Scientist: The target is bacterial shikimate kinase, with this sequence: MNQRPTTNDQRPNIVLIGFMGSGKTVVGKNLSSILSRPFIDTDSLIEQRQAKTITEIFDQDSEAGFRKLEALMVAEVTGKKNQVISVGAGAVLDPKNADNLKKSGILIYLKTDFSTTYDRIKASKNRPLLAASGSRDDMQALFESRRITYESISDYIVGTMNKSPKEVAEEIIEELRSDGKI

The starting binder has this sequence: SLEEEIKEAKAALIQAMKDYDELIKEGEIDDDEREMSRELVDDKMSIFTMKMKIAERLGEDYLVELLQ

Predicted structure:
């Protein structure tokens, strides 16, 4: 039997996780283009499906309601294969979401550091919310807590500092091909 | 105080959501800028939730009821 039905439809998902400013969307779109796989952003999809602003979602369903929508969306997208998925930064903190994502594909942690992320937030010219931001200490604690989780669950860790999004995407592809994963 | 911290975290979350909604209305948005703004909402939400859970653990249910 020389038939091993290998189609792109059977390949595992590539799931990007990482803290804000890691470039998940831009790296994900580069991967999508190079690999000819659909790009899925779970946050955008939630908003699209609800046909509501993020403020409207929170006003009607609170934080708990948003996390429920997030879990439903993760379950839906992980039921398909051969995708590039960008997941909201907090989504993987729910063990059910983490399990669904890990079962569906290869988790890639796009690593940056807190100082670089924080400096980008402070330097944003179009972000009055940065002037009203909460404690830097609170954000740093959140970053460290999430870093521990991301490192624990990821299959690959790819540094993003001093690299273009295209360079990061190419590094991911090289690592996956080297391991026979794509 | 914990009450002041929770109020500050809630206000930061509300402001982040408003800023994201305004950014989306503008159209033609850089992907990196949109991601940063959207992820900041998630960060502020996580911080707010963390402080509310601290209040619950300390038995300060009146803060949870008042500020949720």
């Amino acid at each position: 039997m020389n038939q091993r039905p290998t189609t792109n439809d059977q390949r595992p998902n590539i799931v990007l996780i990482g803290f804000m400013g890691s470039g998940k969307t831009v790296v994900g779109k580069n991967l999508s283009s190079i690999l000819s796989r659909p790009f899925i952003d779970t946050d955008s999809l939630i908003e699209q499906r609800q046909a509501k602003t993020i403020t409207e979602i929170f006003d009607q369903d609170s934080e708990a309601g948003f996390r429920k929508l997030e879990a439903l969306m993760v379950a839906e997208v992980t039921g398909k294969k051969n995708q590039v998925i960008s997941v909201g930064a907090g989504a993987v903190l729910d063990p059910k979401n983490a399990d669904n994502l890990k079962k569906s594909g290869i988790l890639i942690y796009l690593k940056t550091d807190f100082s670089t992320t924080y400096d980008r937030i402070k330097a944003s010219k179009n972000r009055p919310l940065l002037a009203a931001s909460g404690s830097r200490d609170d954000m740093q604690a959140l970053f460290e807590s999430r870093r521990i989780t991301y490192e624990s669950i990821s299959d690959y860790i790819v540094g993003t500092m001093n690299k273009s999004p295209k360079e990061v995407a190419e590094e991911i592809i090289e690592e996956l091909r080297s391991d026979g994963k794509i | 105080s914990l009450e002041e911290e929770i109020k500050e975290a809630k206000a930061a979350l509300i402001q982040a959501m408003k800023d994201y909604d305004e950014l989306i209305k503008e159209g033609e948005i850089d992907d990196d800028e949109r991601e940063m703004s959207r992820e900041l909402v998630d960060d502020k939400m996580s911080i707010f939730t963390m402080k509310m859970k601290i209040a619950e653990r300390l038995g300060e249910d009146y803060l949870v009821e008042l500020l949720q």

Colleague: The structures and binding outcomes here are all predictions, with no experimental measurements behind them.

Scientist: What does E33->Q, in the binder's second helix, do?

Colleague: Predicted affinity is about the same, so the starting design remains the current lead. The glutamate hydrogen bonds to target N126, whereas the glutamine only grazes it. Next door, binder R34 gains a salt bridge to target D41 and a hydrogen bond to target S44. Either the bond to N126 matters little or these gains offset it.

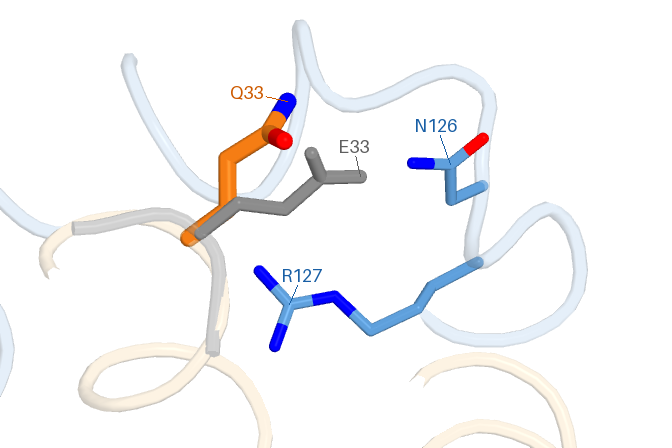
E33->Q is shown with the old side chain in gray, the new one in orange, and target N126 and R127 in blue. Here and below, any dashes link polar atoms that lie close in one sampled model; the text follows the consensus of the predictions, so the two can differ.

Scientist: How about A12->G in the first helix, together with E39->Q in the second?

Colleague: There is no real change in predicted affinity, and neither is kept. Binder position 12 has no lasting contact with the target as alanine or glycine. Binder E39 forms a salt bridge with target K24 but sits near the like charge of target D43. Glutamine hydrogen bonds to both and keeps the contacts with target M20 and A89, so removing the charge may give up an attraction and a repulsion together.

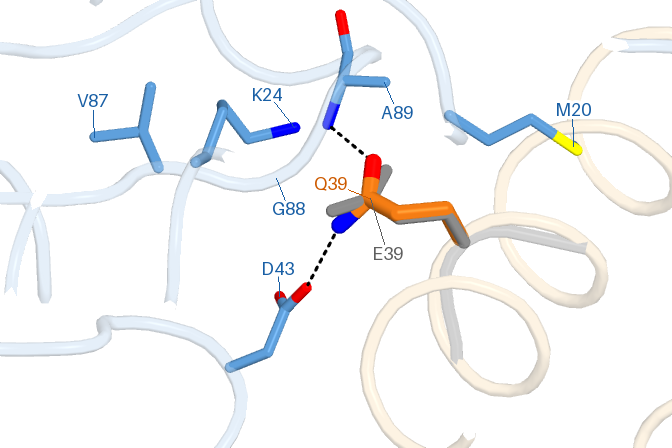
E39->Q is shown among target M20, K24, D43 and A89.

Scientist: And the mutant with E35->K and S37->V, both in the second helix?

Colleague: Predicted affinity holds level, so the pair is dropped. Binder E35 lies against target G23 and pairs with target K24, while the lysine pairs with target D41 and D43. With both charges nearby, either sign finds a partner. The valine adds a nonpolar contact with target L129, but binder D31 no longer rests on target T25 and K29. The gains and losses appear to balance.

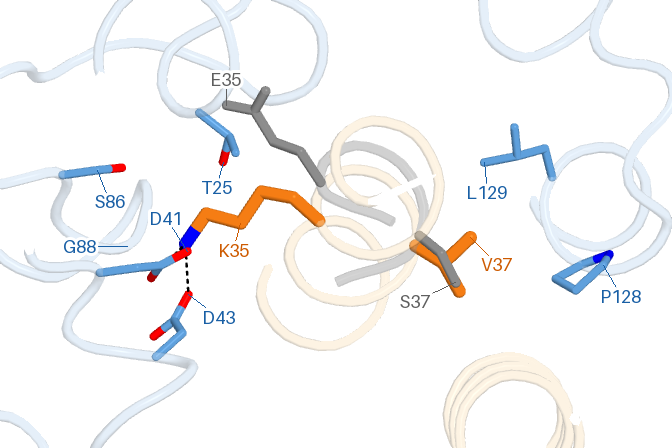
E35->K and S37->V are shown with target T25, D41, D43 and L129.

Scientist: What happens with L23->A in the first helix?

Colleague: It leaves predicted affinity essentially unchanged, and the current lead stands. The leucine only brushes target R127, and the alanine has no stable contact, so there is probably little to lose by shortening this side chain.

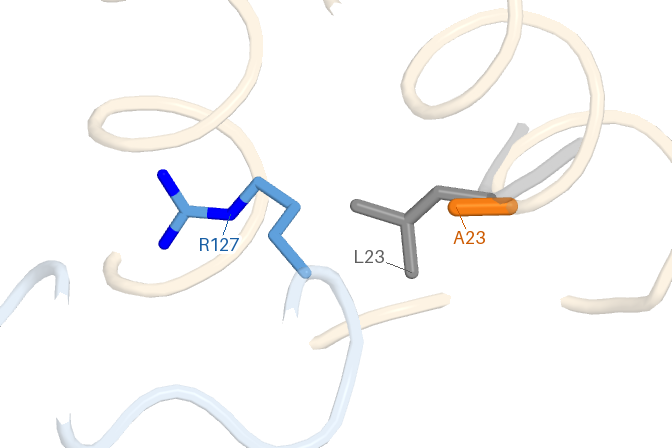
L23->A is shown beside target R127.

Scientist: What about D19->E in the same helix?

Colleague: Predicted affinity is similar again, and the aspartate stays. It scarcely reaches target P128, while the longer glutamate lies against target R127 and L130. That added contact brings no evident benefit.

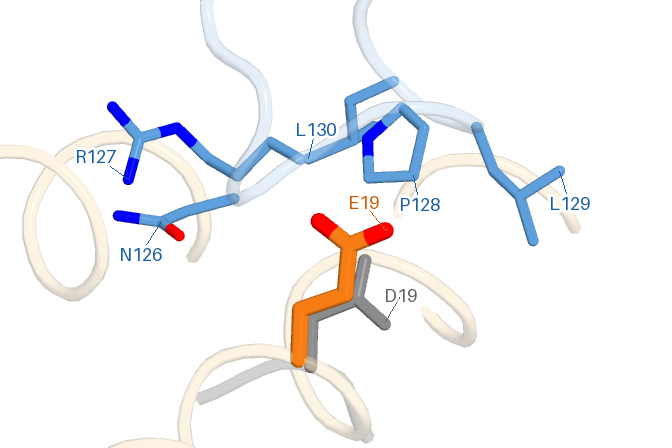
D19->E is shown alongside target residues N126 through L130.

Scientist: Suppose the second helix takes M36->F and K44->R.

Colleague: Predicted affinity increases, and this mutant becomes the current lead. Binder M36 sits against target M20, R120 and I121. Phenylalanine keeps those contacts and also reaches target G21 and T117, which suggests that its broad ring fills the space between loop and helix more fully. At binder position 44, lysine only skims target G134 and M139, whereas arginine hydrogen bonds to target S135. Binder E35 also gains hydrogen bonds to target T25. Because the substitutions arrive together, neither can be given the credit alone.

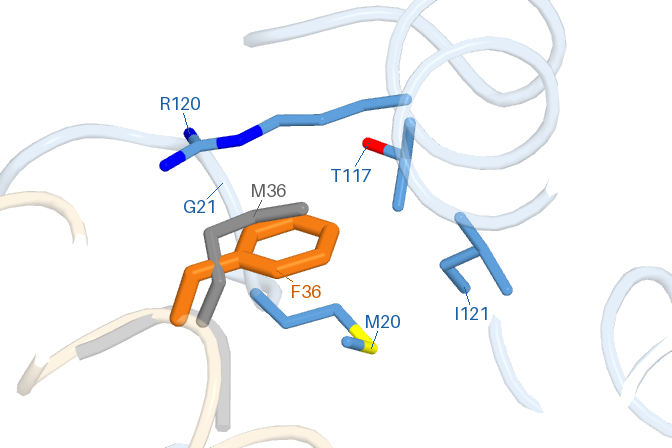
M36->F is shown among target M20, G21, T117, R120 and I121.

Scientist: On that background, what does L40->E in the second helix do?

Colleague: Predicted affinity hardly moves, so the leucine remains. It touches target M20, I121 and L130. Glutamate retains only M20 from that group but adds a salt bridge to target R127, which plausibly compensates for the lost nonpolar contact.

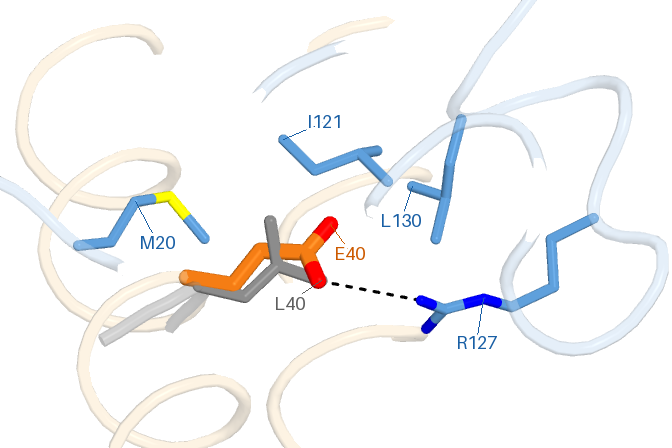
L40->E is shown with target M20, I121, R127 and L130.

Scientist: How does D21->S in the first helix fare with K51->P in the second?

Colleague: Predicted affinity decreases sharply, and both are discarded. In the current lead, binder D21 hydrogen bonds to the backbone of target I54 and T55 and to the T55 side chain, while binder K51 forms a salt bridge with target D138. The mutant cannot be placed reliably on the target, so its contacts are unknown. Serine may be too short to replace the aspartate, and proline removes a charge and tends to disrupt helices. Either or both could be responsible.

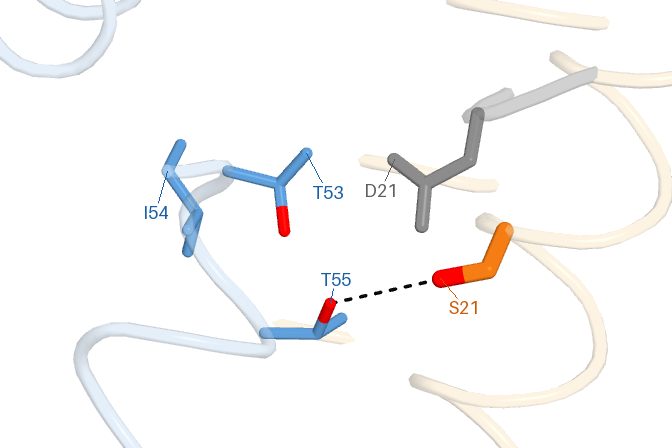
D21->S is shown with target T53, I54 and T55.

Scientist: What about I47->M alone, in the second helix?

Colleague: That decreases predicted affinity, and the isoleucine stays. It rests against target D138 and M139, while methionine keeps D138 and trades M139 for target L142. The contacts alone do not clearly explain the drop. Perhaps a compact, branched side chain fits this target helix better than a long, flexible one.

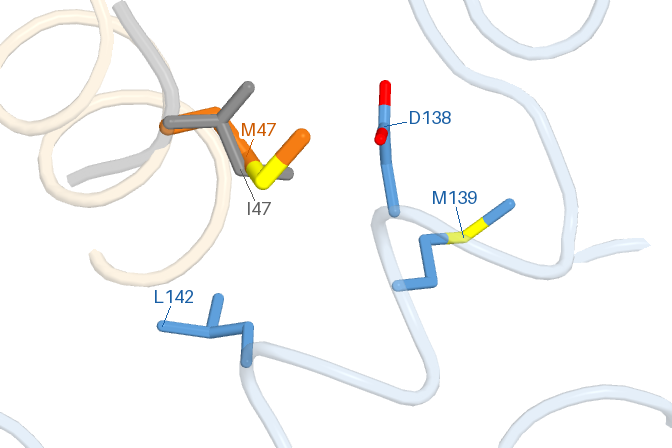
I47->M is shown against target D138, M139 and L142.

Scientist: And M17->D with K18->L, in the first helix?

Colleague: There is a large decrease in predicted affinity, so neither is carried forward. Binder M17 lies on target I54 and F58, while the aspartate contacts and hydrogen bonds to target T55. Meanwhile, binder D21 loses its hydrogen bonds to target I54 and T55. Binder K18 hardly meets T55, and the leucine makes no lasting contact. A short acid at position 17 may unsettle the bonding around D21, though an effect of K18->L cannot be excluded.

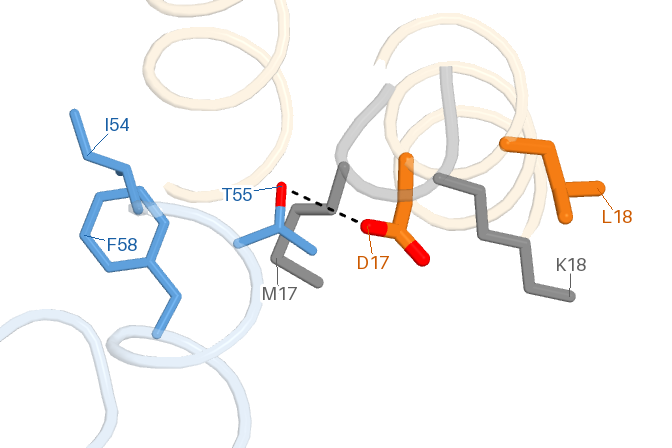
M17->D and K18->L are shown near target I54, T55 and F58.

Scientist: What comes of D32->T with R38->H, in the second helix?

Colleague: Predicted affinity decreases steeply, and the current lead is retained. Binder D32 has a salt bridge and a backbone hydrogen bond with target R120, which threonine only grazes. Binder R38 forms salt bridges with target D43 and E47. Histidine, shorter and mostly neutral, still touches target D43 and I54 but makes neither bridge. Losing charge pairs at separate sites is a likely cause, although their shares cannot be separated.

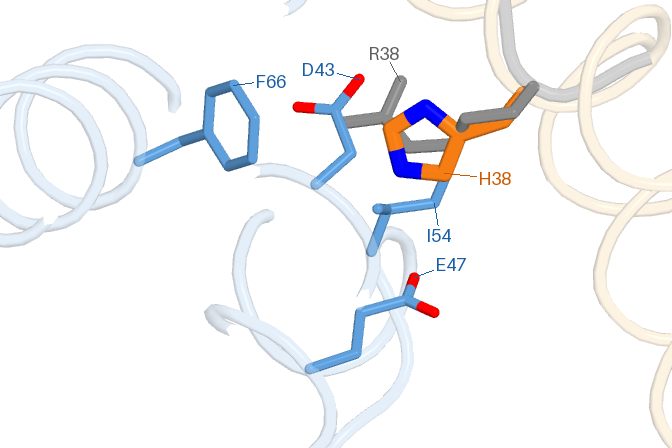
R38->H is shown among target D43, E47, I54 and F66.

Scientist: Back in the first helix, what does A12->L do?

Colleague: Predicted affinity stays about where it is, and the substitution is not adopted. Leucine reaches target L130, where alanine has no consistent contact. Since the glycine mutant is also level, side chain size at binder position 12 seems to matter little.

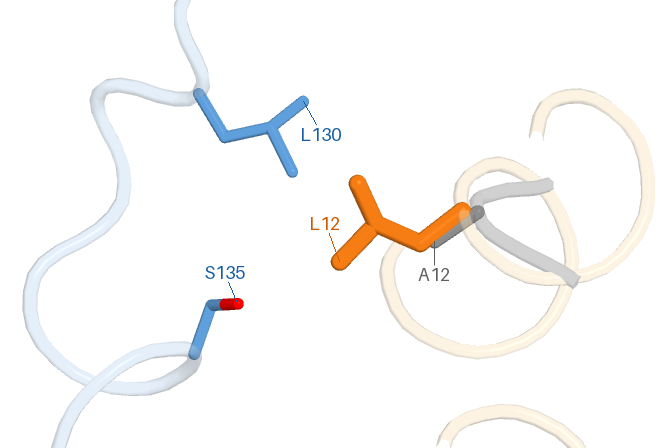
A12->L is shown with target L130 and S135.

Scientist: How about F36->A combined with L40->F, in the second helix?

Colleague: This pair greatly decreases predicted affinity and is set aside. Alanine loses all the contacts that binder F36 makes with target M20, G21, T117, R120 and I121. The new ring at binder position 40 touches target M20 and L130 but lacks the leucine's contact with I121. A ring one turn along apparently cannot stand in for F36, though it may also do harm of its own.

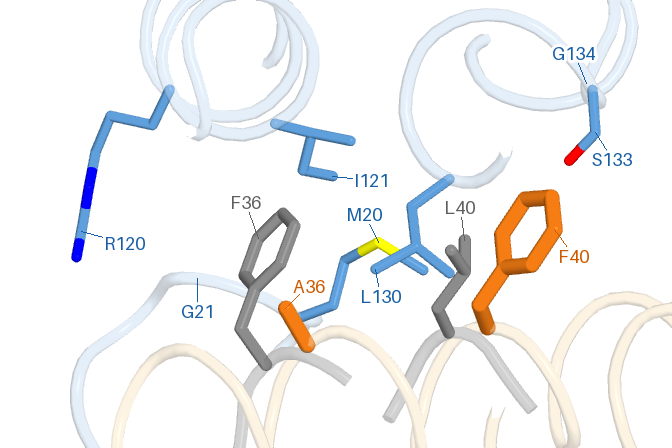
F36->A and L40->F are shown with target M20, G21, R120, I121 and L130.

Scientist: What does M17->K in the first helix give?

Colleague: An increase in predicted affinity, making this mutant the current lead. Lysine gives up the methionine's contacts with target I54 and F58, lies along target T55 and forms a salt bridge with target D59. Binder Y20 and D21 also settle against T55. Both lysine and the earlier aspartate leave the nonpolar patch, so that loss alone is unlikely to explain the earlier drop. A long, positive side chain probably suits the neighborhood of D59 better than a short, negative one.

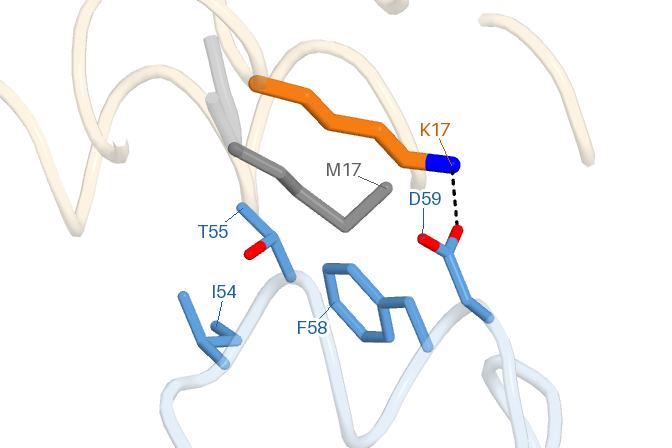
M17->K is shown with target I54, T55, F58 and D59.

Scientist: And D32->E in the second helix?

Colleague: Predicted affinity is much the same, so the aspartate is kept. Both acids form a salt bridge with target R120, and glutamate also touches target V26. The site appears to accept either length when the charge is preserved.

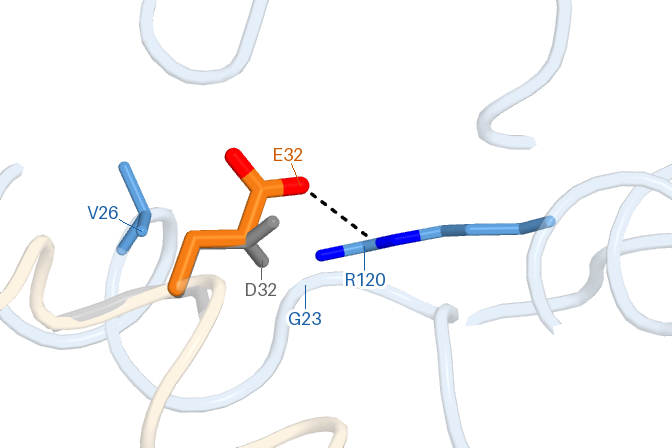
D32->E is shown near target G23, V26 and R120.

Scientist: What about D43->L in the binder's second helix?

Colleague: It makes no appreciable difference to predicted affinity and is not retained. Binder D43 lies against target M139 and L142 and forms a salt bridge with target R146. Leucine loses the bridge, keeps the other contacts and adds target M20. In these mixed surroundings, nonpolar contact may make up for the charge pair.

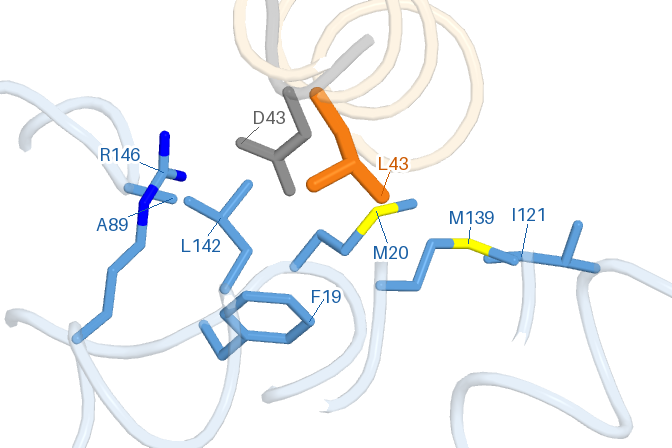
Binder D43->L is shown among target F19, M20, M139, L142 and R146.

Scientist: Which design comes out best overall?

Colleague: The one carrying M17->K, M36->F and K44->R. Its predicted affinity is far higher than that of the starting binder, and its interface is modelled with confidence. Its sequence is: SLEEEIKEAKAALIQAKKDYDELIKEGEIDDDEREFSRELVDDRMSIFTMKMKIAERLGEDYLVELLQ

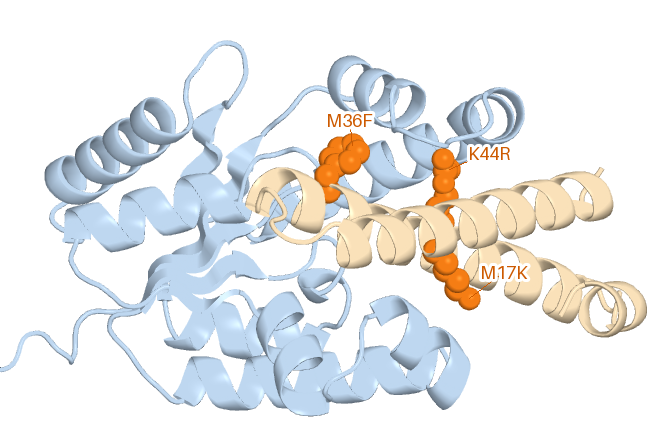
The whole final complex is shown with the target in pale blue, the binder in pale orange, and the side chains from M17->K, M36->F and K44->R as orange spheres.

Scientist: So what does this target want from a binder?

Colleague: The predictions favor nonpolar contact along the binder's second helix, surrounded by matched charges. That means a bulky ring at binder position 36 against target M20, G21, T117, R120 and I121, favored jointly with arginine at 44 near target S135. Binder position 47 prefers isoleucine to methionine beside target D138 and M139. An acid at binder position 32 for target R120 and arginine at 38 for the acidic patch around target E47 look worth preserving, as does binder K51 for target D138, though the evidence for losing them comes from paired substitutions.

On the first helix, the predictions favor lysine at 17 to reach target D59, with aspartate retained at 21 to hydrogen bond to target T55. Binder positions 12, 19, 23, 33, 35, 37, 39, 40 and 43 each tolerate at least one alternative, so a new contact does not by itself raise predicted affinity. The changes to avoid are those seen in the mutants with the largest predicted losses, bearing in mind that each has a partner substitution: a short acid at 17, a small residue at 36 alongside a ring at 40, loss of the charges at 32 and 38, and serine at 21 with a proline at 51.